# Recognition of an ArsR-type helix-turn-helix protein by a nanobody

The target, an HTH arsR-type domain-containing protein from Planctomycetes bacterium DG_58: MKAEQVREVADVCRMLADPTRASIVAILSKGPKSVGMLCGELKLPQPTTSHHLALLRMTGVVRRQRKGKQMFYSLSREKLTPVKKFLAKLK

The starting binder, a nanobody of 121 residues: QVQLQESGGGLVQAGGSLRLSCAASRSLSSINLMNWYRQPPGMQRELVATIYDDDEIDYADSVKGRFTISRDRARNTVYLQMNSLKPEDTGVYYCNAYVIIKDRLSFIEYWGQGTQVTVSS

Folding the sequences together gives this model.
Amino acid sequence: MKAEQVREVADVCRMLADPTRASIVAILSKGPKSVGMLCGELKLPQPTTSHHLALLRMTGVVRRQRKGKQMFYSLSREKLTPVKKFLAKLK
Amino acid sequence: QVQLQESGGGLVQAGGSLRLSCAASRSLSSINLMNWYRQPPGMQRELVATIYDDDEIDYADSVKGRFTISRDRARNTVYLQMNSLKPEDTGVYYCNAYVIIKDRLSFIEYWGQGTQVTVSS
């Protein structure tokens, strides 16, 4: 495995090491959600949820898209590919 | 590297106002996310206000309508205007910043040293 690929795996793991961010990713793996939906499923205040969503968005793990009057977040699955491939190679 | 230096804390009577400043050692355009946190005596640090890279702003419910976060890109400074101060606003206020690492899926978090705010009844 190339050094660059190991670094990419480590970067994704560090991003997901936070329980709130990992939970957001797990919820979004099932489909797009608004901030309100995420707050409800996480049982967290909107400022805390929005803070973690901003970190995920700024690093490219999630996308933000306006849908009517609300902003919806969706998972950028391609950003998780390094970890997915890494785990698939383990026996 | 980003250095953050808070100023503007002090002793103020309830109902009074203070303006906190957080000077950054580099352009705010290279800083992706900035926060104010506070730590009340004997309590955990809590998020007070956030200003995002797109100029959206969030406040903790306990300060909404009384506190205003803003930034001056020309002075590389973020402010927290605190009005109608209450004794429960007493604590150490910290400036916090996140910088996204270009070409990586990661960030670096920076903290200031903190500035004491004391609100007497």

The site is mostly helical. In the starting design, the binder's CDR1, CDR2 and framework meet target residues between Q46 and R64. CDR3 covers a largely nonpolar patch around target M15, L55 and T59, and reaches the charged R7, D11 and R21. Numbering is sequential along each chain and follows no antibody scheme.

All structures here are computer models, and the effects on binding are predicted from them rather than measured. Each design is made from, and compared with, the best one so far, called the baseline. Substitutions are always in the binder.

## 1. N32E

N32 in CDR1 only grazes target M58. With glutamate in its place, predicted affinity falls sharply, and no reliable bound arrangement emerges. A charge may be unwelcome beside methionine, although so light a contact hardly explains the size of the loss.

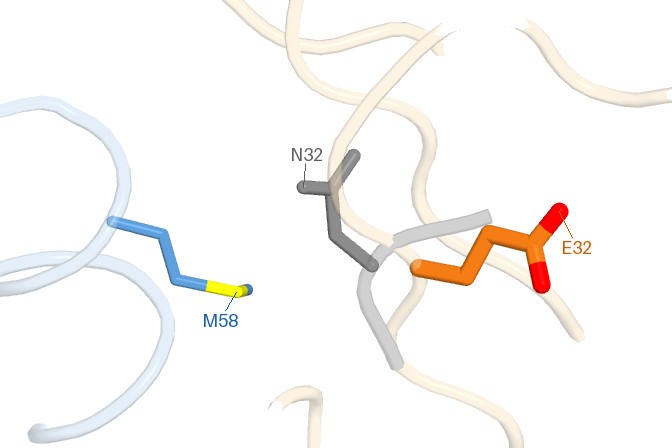
N32E beside target M58, with the old side chain in gray, the new one in orange and target residues in blue. The close-ups each come from a single predicted structure, whose polar contacts are dashed; the discussion ignores those that don't recur across predictions.

## 2. D53S

D53 in CDR2 forms a salt bridge with target R57 and rests against M58. The serine design is predicted to bind worse. Serine finds no lasting partner, binder L33 and N35 lose target H51, and binder D54 loses its salt bridge to target R64. The D53 charge pair may therefore help position both CDR1 and CDR2.

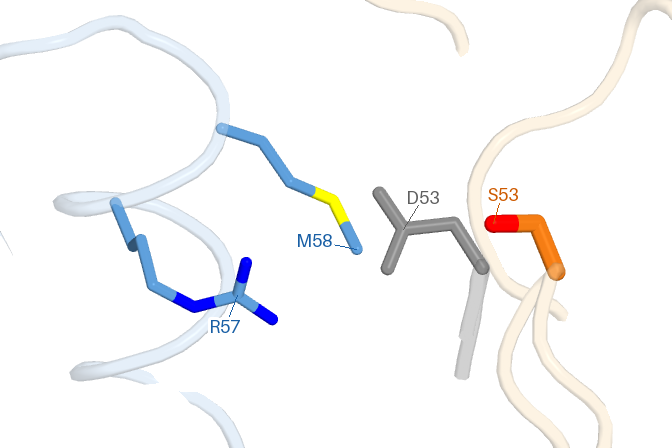
D53S with target R57 and M58.

## 3. D58H

Binder D58, also in CDR2, hydrogen-bonds to target Q46 and lies against P47. Predicted affinity decreases with histidine. The ring merely brushes target S50, and binder L33 and N35 again lose target H51. A compact hydrogen-bond acceptor seems better suited to holding this part of the interface in register.

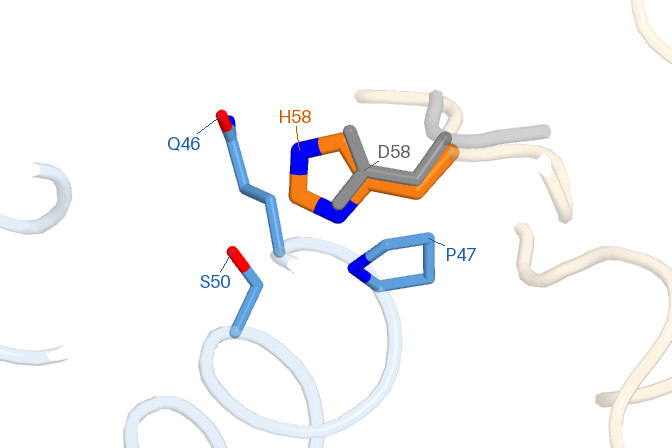
D58H with target Q46, P47 and S50.

## 4. Y59I and R104Q

Y59 in CDR2 lightly touches target P47. R104 in CDR3 forms a salt bridge with target D11 while lying against the similarly charged R7. Replacing both causes a large decrease in predicted affinity and leaves the binder's placement uncertain. Neutral glutamine cannot keep the salt bridge, but either substitution could be responsible.

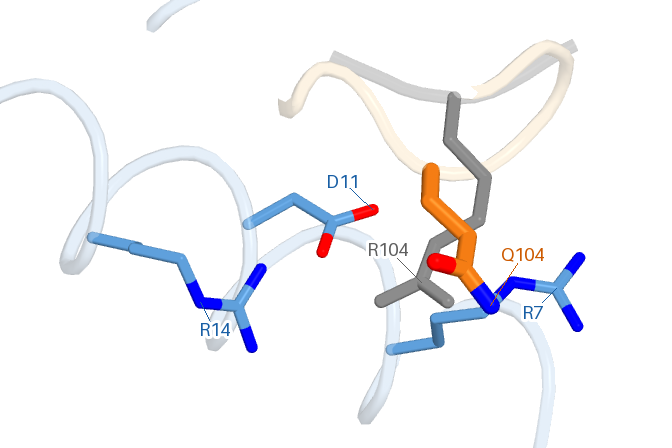
R104Q with target R7, D11 and R14.

## 5. L105N and S106E

In CDR3, L105 contacts target M15, T59, V61 and K79, while its neighbor S106 skims target D11 and T59. This design is predicted to bind far worse, and its complex cannot be modelled with confidence. Glutamate may be repelled by target D11, or asparagine may fit poorly among nonpolar groups.

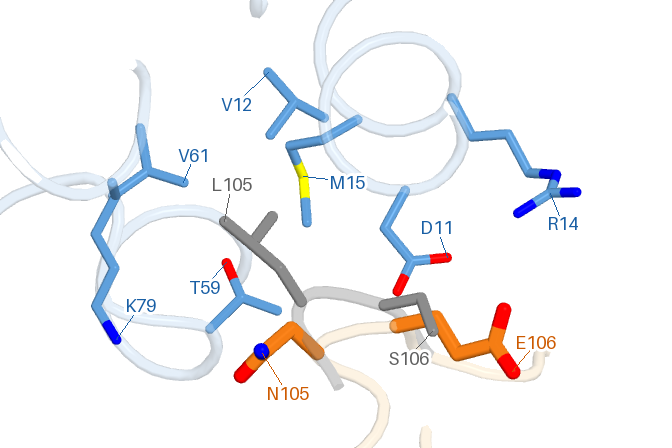
L105N and S106E laid onto the baseline pose, near target D11, M15, T59, V61 and K79.

## 6. D53F and R104E

Binder D53 and R104 form salt bridges with target R57 and D11, respectively. When the first becomes aromatic and the second acidic, predicted affinity falls steeply, with no dependable model of the complex. Neither new side chain can maintain the original charge pair. Any attraction between glutamate and target R7 appears insufficient to compensate.

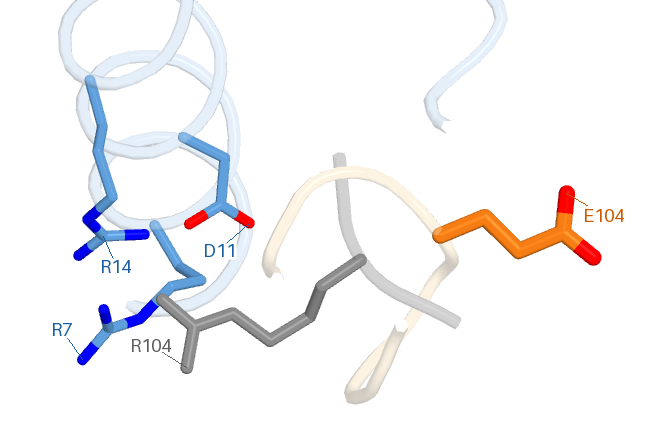
R104E with target R7, D11 and R14.

## 7. Y52N and D103E

Y52 in CDR2 lies across target S50 and A54, whereas D103 in CDR3 has no persistent target contact. Predicted affinity decreases for the pair.

Binder E103 stays unengaged and N52 meets target M58. New contacts also join binder L33 to target A54, D54 to R57, and D58 to S50. Removing the aromatic ring plausibly lets the loops settle less favorably, though its effect is not isolated. Additional contacts need not make a better interface.

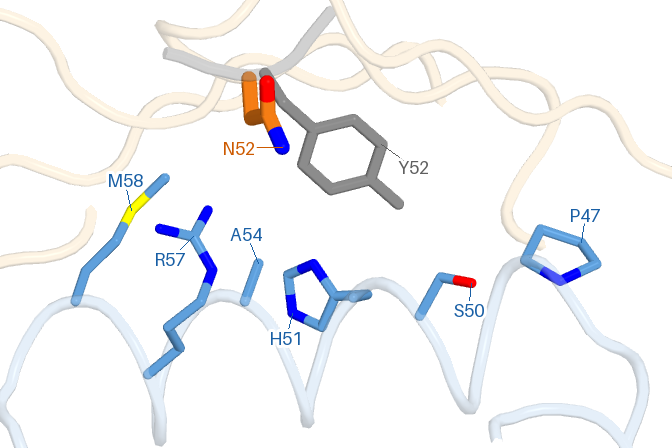
Y52N among target residues including S50, A54, R57 and M58.

## 8. Y98W

Y98 in CDR3 sits against target H51 and L55. The tryptophan design is predicted to bind much worse and has no well-defined binding mode. Tryptophan is still aromatic, but it lacks the hydroxyl and its fused rings may be the wrong shape for this space.

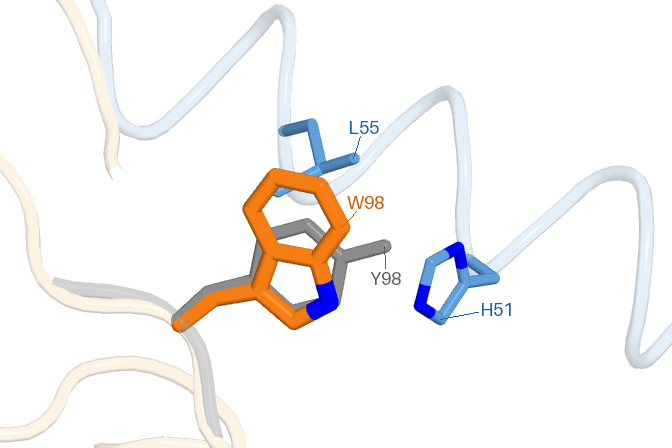
Y98W laid onto the baseline pose, with target H51 and L55.

## 9. L105S

Serine replaces the CDR3 leucine that touches target M15, T59, V61 and K79. Predicted affinity rises, and this design becomes the baseline.

Binder S105 hydrogen-bonds to the backbone of target T59, and binder S106 now rests against target D11. Leucine may be somewhat too large here, with a shorter side chain letting the loop sit more comfortably despite the loss of nonpolar contact.

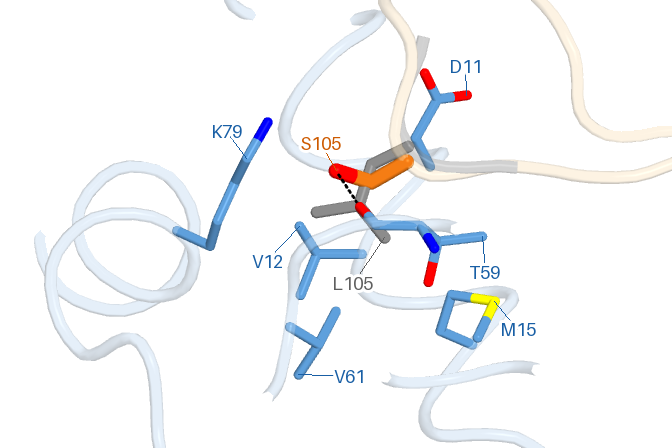
L105S with target D11, V12, M15, T59, V61 and K79.

## 10. Y52M and F107M

In the new baseline, binder Y52 contacts target A54, and F107 in CDR3 lies against target M15, R21 and L55. With methionine at both positions, predicted affinity decreases greatly and the bound geometry is unresolved. Flexible chains may be poor replacements for flat, rigid rings, but the loss cannot be assigned to one position.

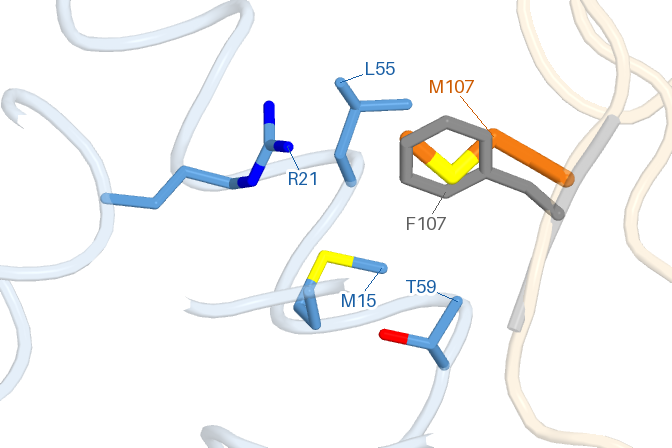
F107M with target M15, R21, L55 and T59.

## 11. S105V and F107Y

Binder S105 bonds to the target backbone at T59, and binder F107 covers target M15, R21 and L55. Together, valine and tyrosine bring a large increase in predicted affinity. Both are carried forward in the new baseline.

V105 exchanges the backbone bond for packing against target V12, M15 and V61. Y107 keeps contact with target M15 and L55 and hydrogen-bonds to R21. Binder R104 and S106 lose their packing against target D11, although the R104 salt bridge persists. Valine probably combines small size with suitable nonpolar character, while tyrosine offers a hydroxyl without giving up the ring. Their separate shares in the gain are unknown.

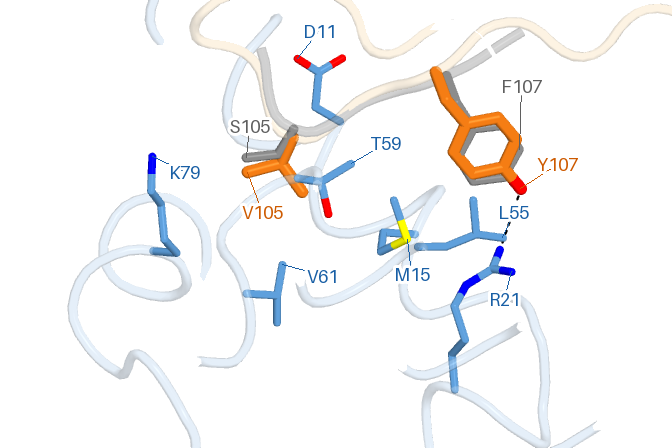
S105V and F107Y among target residues including M15, R21, L55, T59 and V61.

## 12. S106G

S106 in CDR3 makes only glancing contact with target D11 and T59. Predicted affinity falls when it becomes glycine. G106 still grazes target T59, but binder V105 loses target V61. The added backbone freedom may loosen the loop that presents the valine.

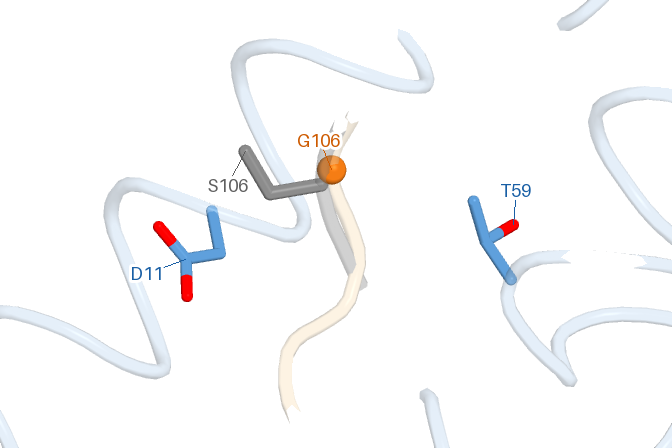
S106G with target D11 and T59.

## 13. D53Q and Y98D

Binder D53 pairs with target R57 and touches M58, while binder Y98 covers target H51 and L55. The double substitution is predicted to bind far worse, and yields no trustworthy complex. It removes a salt-bridging charge and replaces a ring with a carboxylate beside leucine, either of which could be costly.

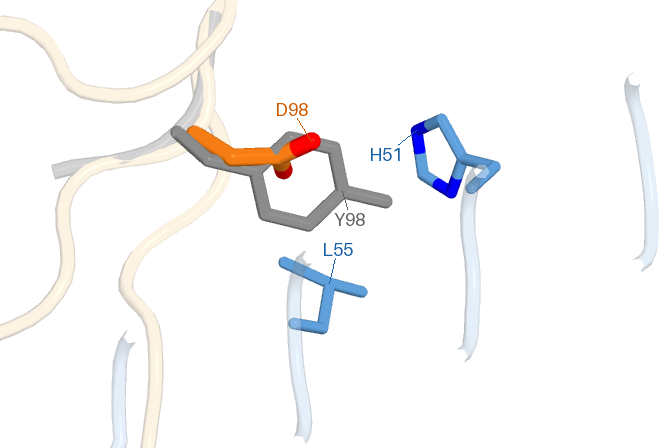
Y98D laid onto the baseline pose, with target H51 and L55.

## 14. R104Y and Y107F

Binder R104 forms the salt bridge to target D11, and binder Y107 the hydrogen bond to target R21. Predicted affinity falls sharply on changing both.

Y104 lies against target R7, and F107 against target M15, R21 and L55. Packing thus survives while both polar links disappear, suggesting that at least one of them matters considerably. Removing the positive charge next to target R7 does not offset the loss.

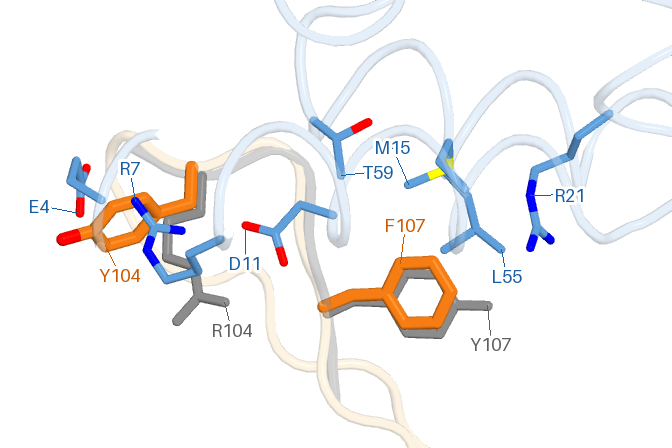
R104Y and Y107F among target residues including R7, D11, M15, R21 and L55.

## 15. V105Y

Binder V105 nestles among target V12, M15 and V61. Tyrosine here produces a large fall in predicted affinity, and the binder can no longer be placed reliably. Crowding is the likely cause, consistent with the earlier preference for serine over leucine.

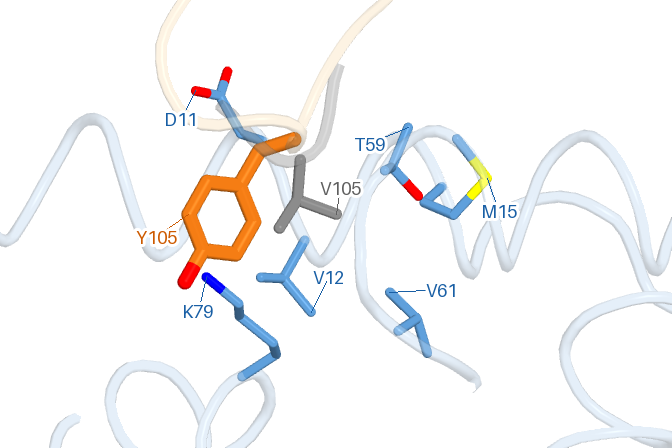
V105Y with target D11, V12, M15, T59, V61 and K79.

## 16. V105M and Y107L

Binder V105 and Y107 share target M15, the former also touching V12 and V61, the latter L55 and R21. With methionine and leucine, the design is predicted to bind much worse and lacks a convincing bound structure. Hydrophobicity alone seems insufficient: methionine may be too long, and leucine offers neither ring nor hydroxyl.

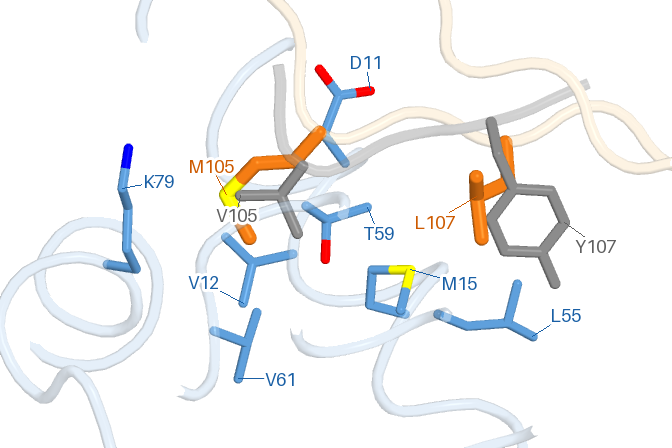
V105M and Y107L among target residues including V12, M15, L55 and V61.

## 17. Y98H

Histidine replaces the CDR3 tyrosine that spans target H51 and L55. Predicted affinity decreases steeply. H98 retains target L55 but loses H51. Since both this smaller, more polar ring and the larger tryptophan fare poorly, the site appears closely matched to tyrosine.

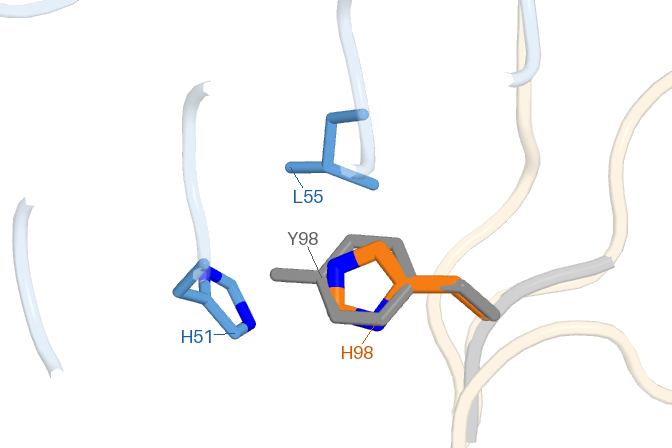
Y98H with target H51 and L55.

## 18. I100L

I100 in CDR3 rests on target M58 and T59. The design with its isomer, leucine, is predicted to bind far worse.

L100 touches the same residues, but the surrounding interface shifts. Binder L33 trades target H51 and L55 for A54, binder N35 loses its hydrogen bond to target H51, and binder Y98 gains target M58. Moving a side-chain branch may be enough to displace CDR1.

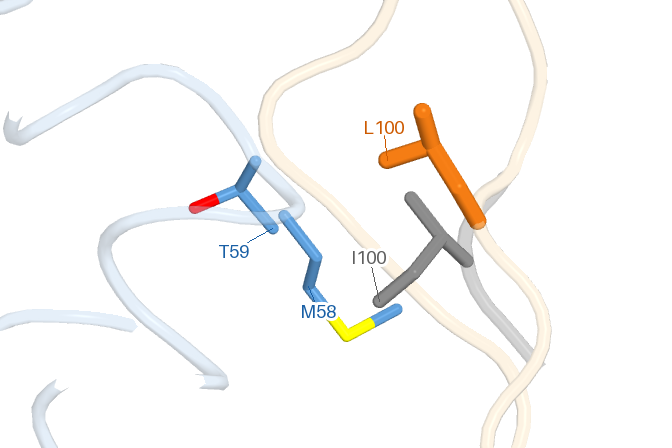
I100L with target M58 and T59.

## The resulting binder

Design 11 is the best overall: QVQLQESGGGLVQAGGSLRLSCAASRSLSSINLMNWYRQPPGMQRELVATIYDDDEIDYADSVKGRFTISRDRARNTVYLQMNSLKPEDTGVYYCNAYVIIKDRVSYIEYWGQGTQVTVSS

It differs from the start by L105V, reached by way of serine, and F107Y. Its predicted affinity is far higher than that of the starting design, and its interface is modelled with confidence.

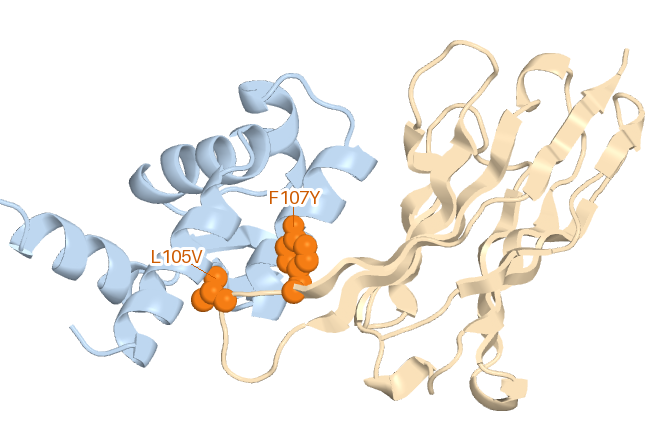
The final complex, with the target in pale blue, the binder in pale orange and the side chains introduced by L105V and F107Y as orange spheres.

## What this target wants from a binder

In CDR3, the predictions favor a small side chain at 105, best as valine against target V12, M15 and V61, together with Y107, which covers target M15 and L55 and bonds to R21. They also favor the particular shapes of Y98 and I100, and serine over glycine at 106.

Around this core, they favor keeping binder D53 opposite target R57 and binder D58 opposite target Q46. Binder R104, paired with target D11, and the ring of binder Y52 also look worth retaining, though both were changed only alongside other residues. Binder L33, N35 and D54 were never substituted, but their contacts vanish in some of the poorer designs.

The predictions disfavor bulk at binder position 105, glutamate at 32, and loss of the polar pairings. Even conservative exchanges at 98 and 100 are best avoided, since this surface appears to select for side-chain shape as well as chemical class.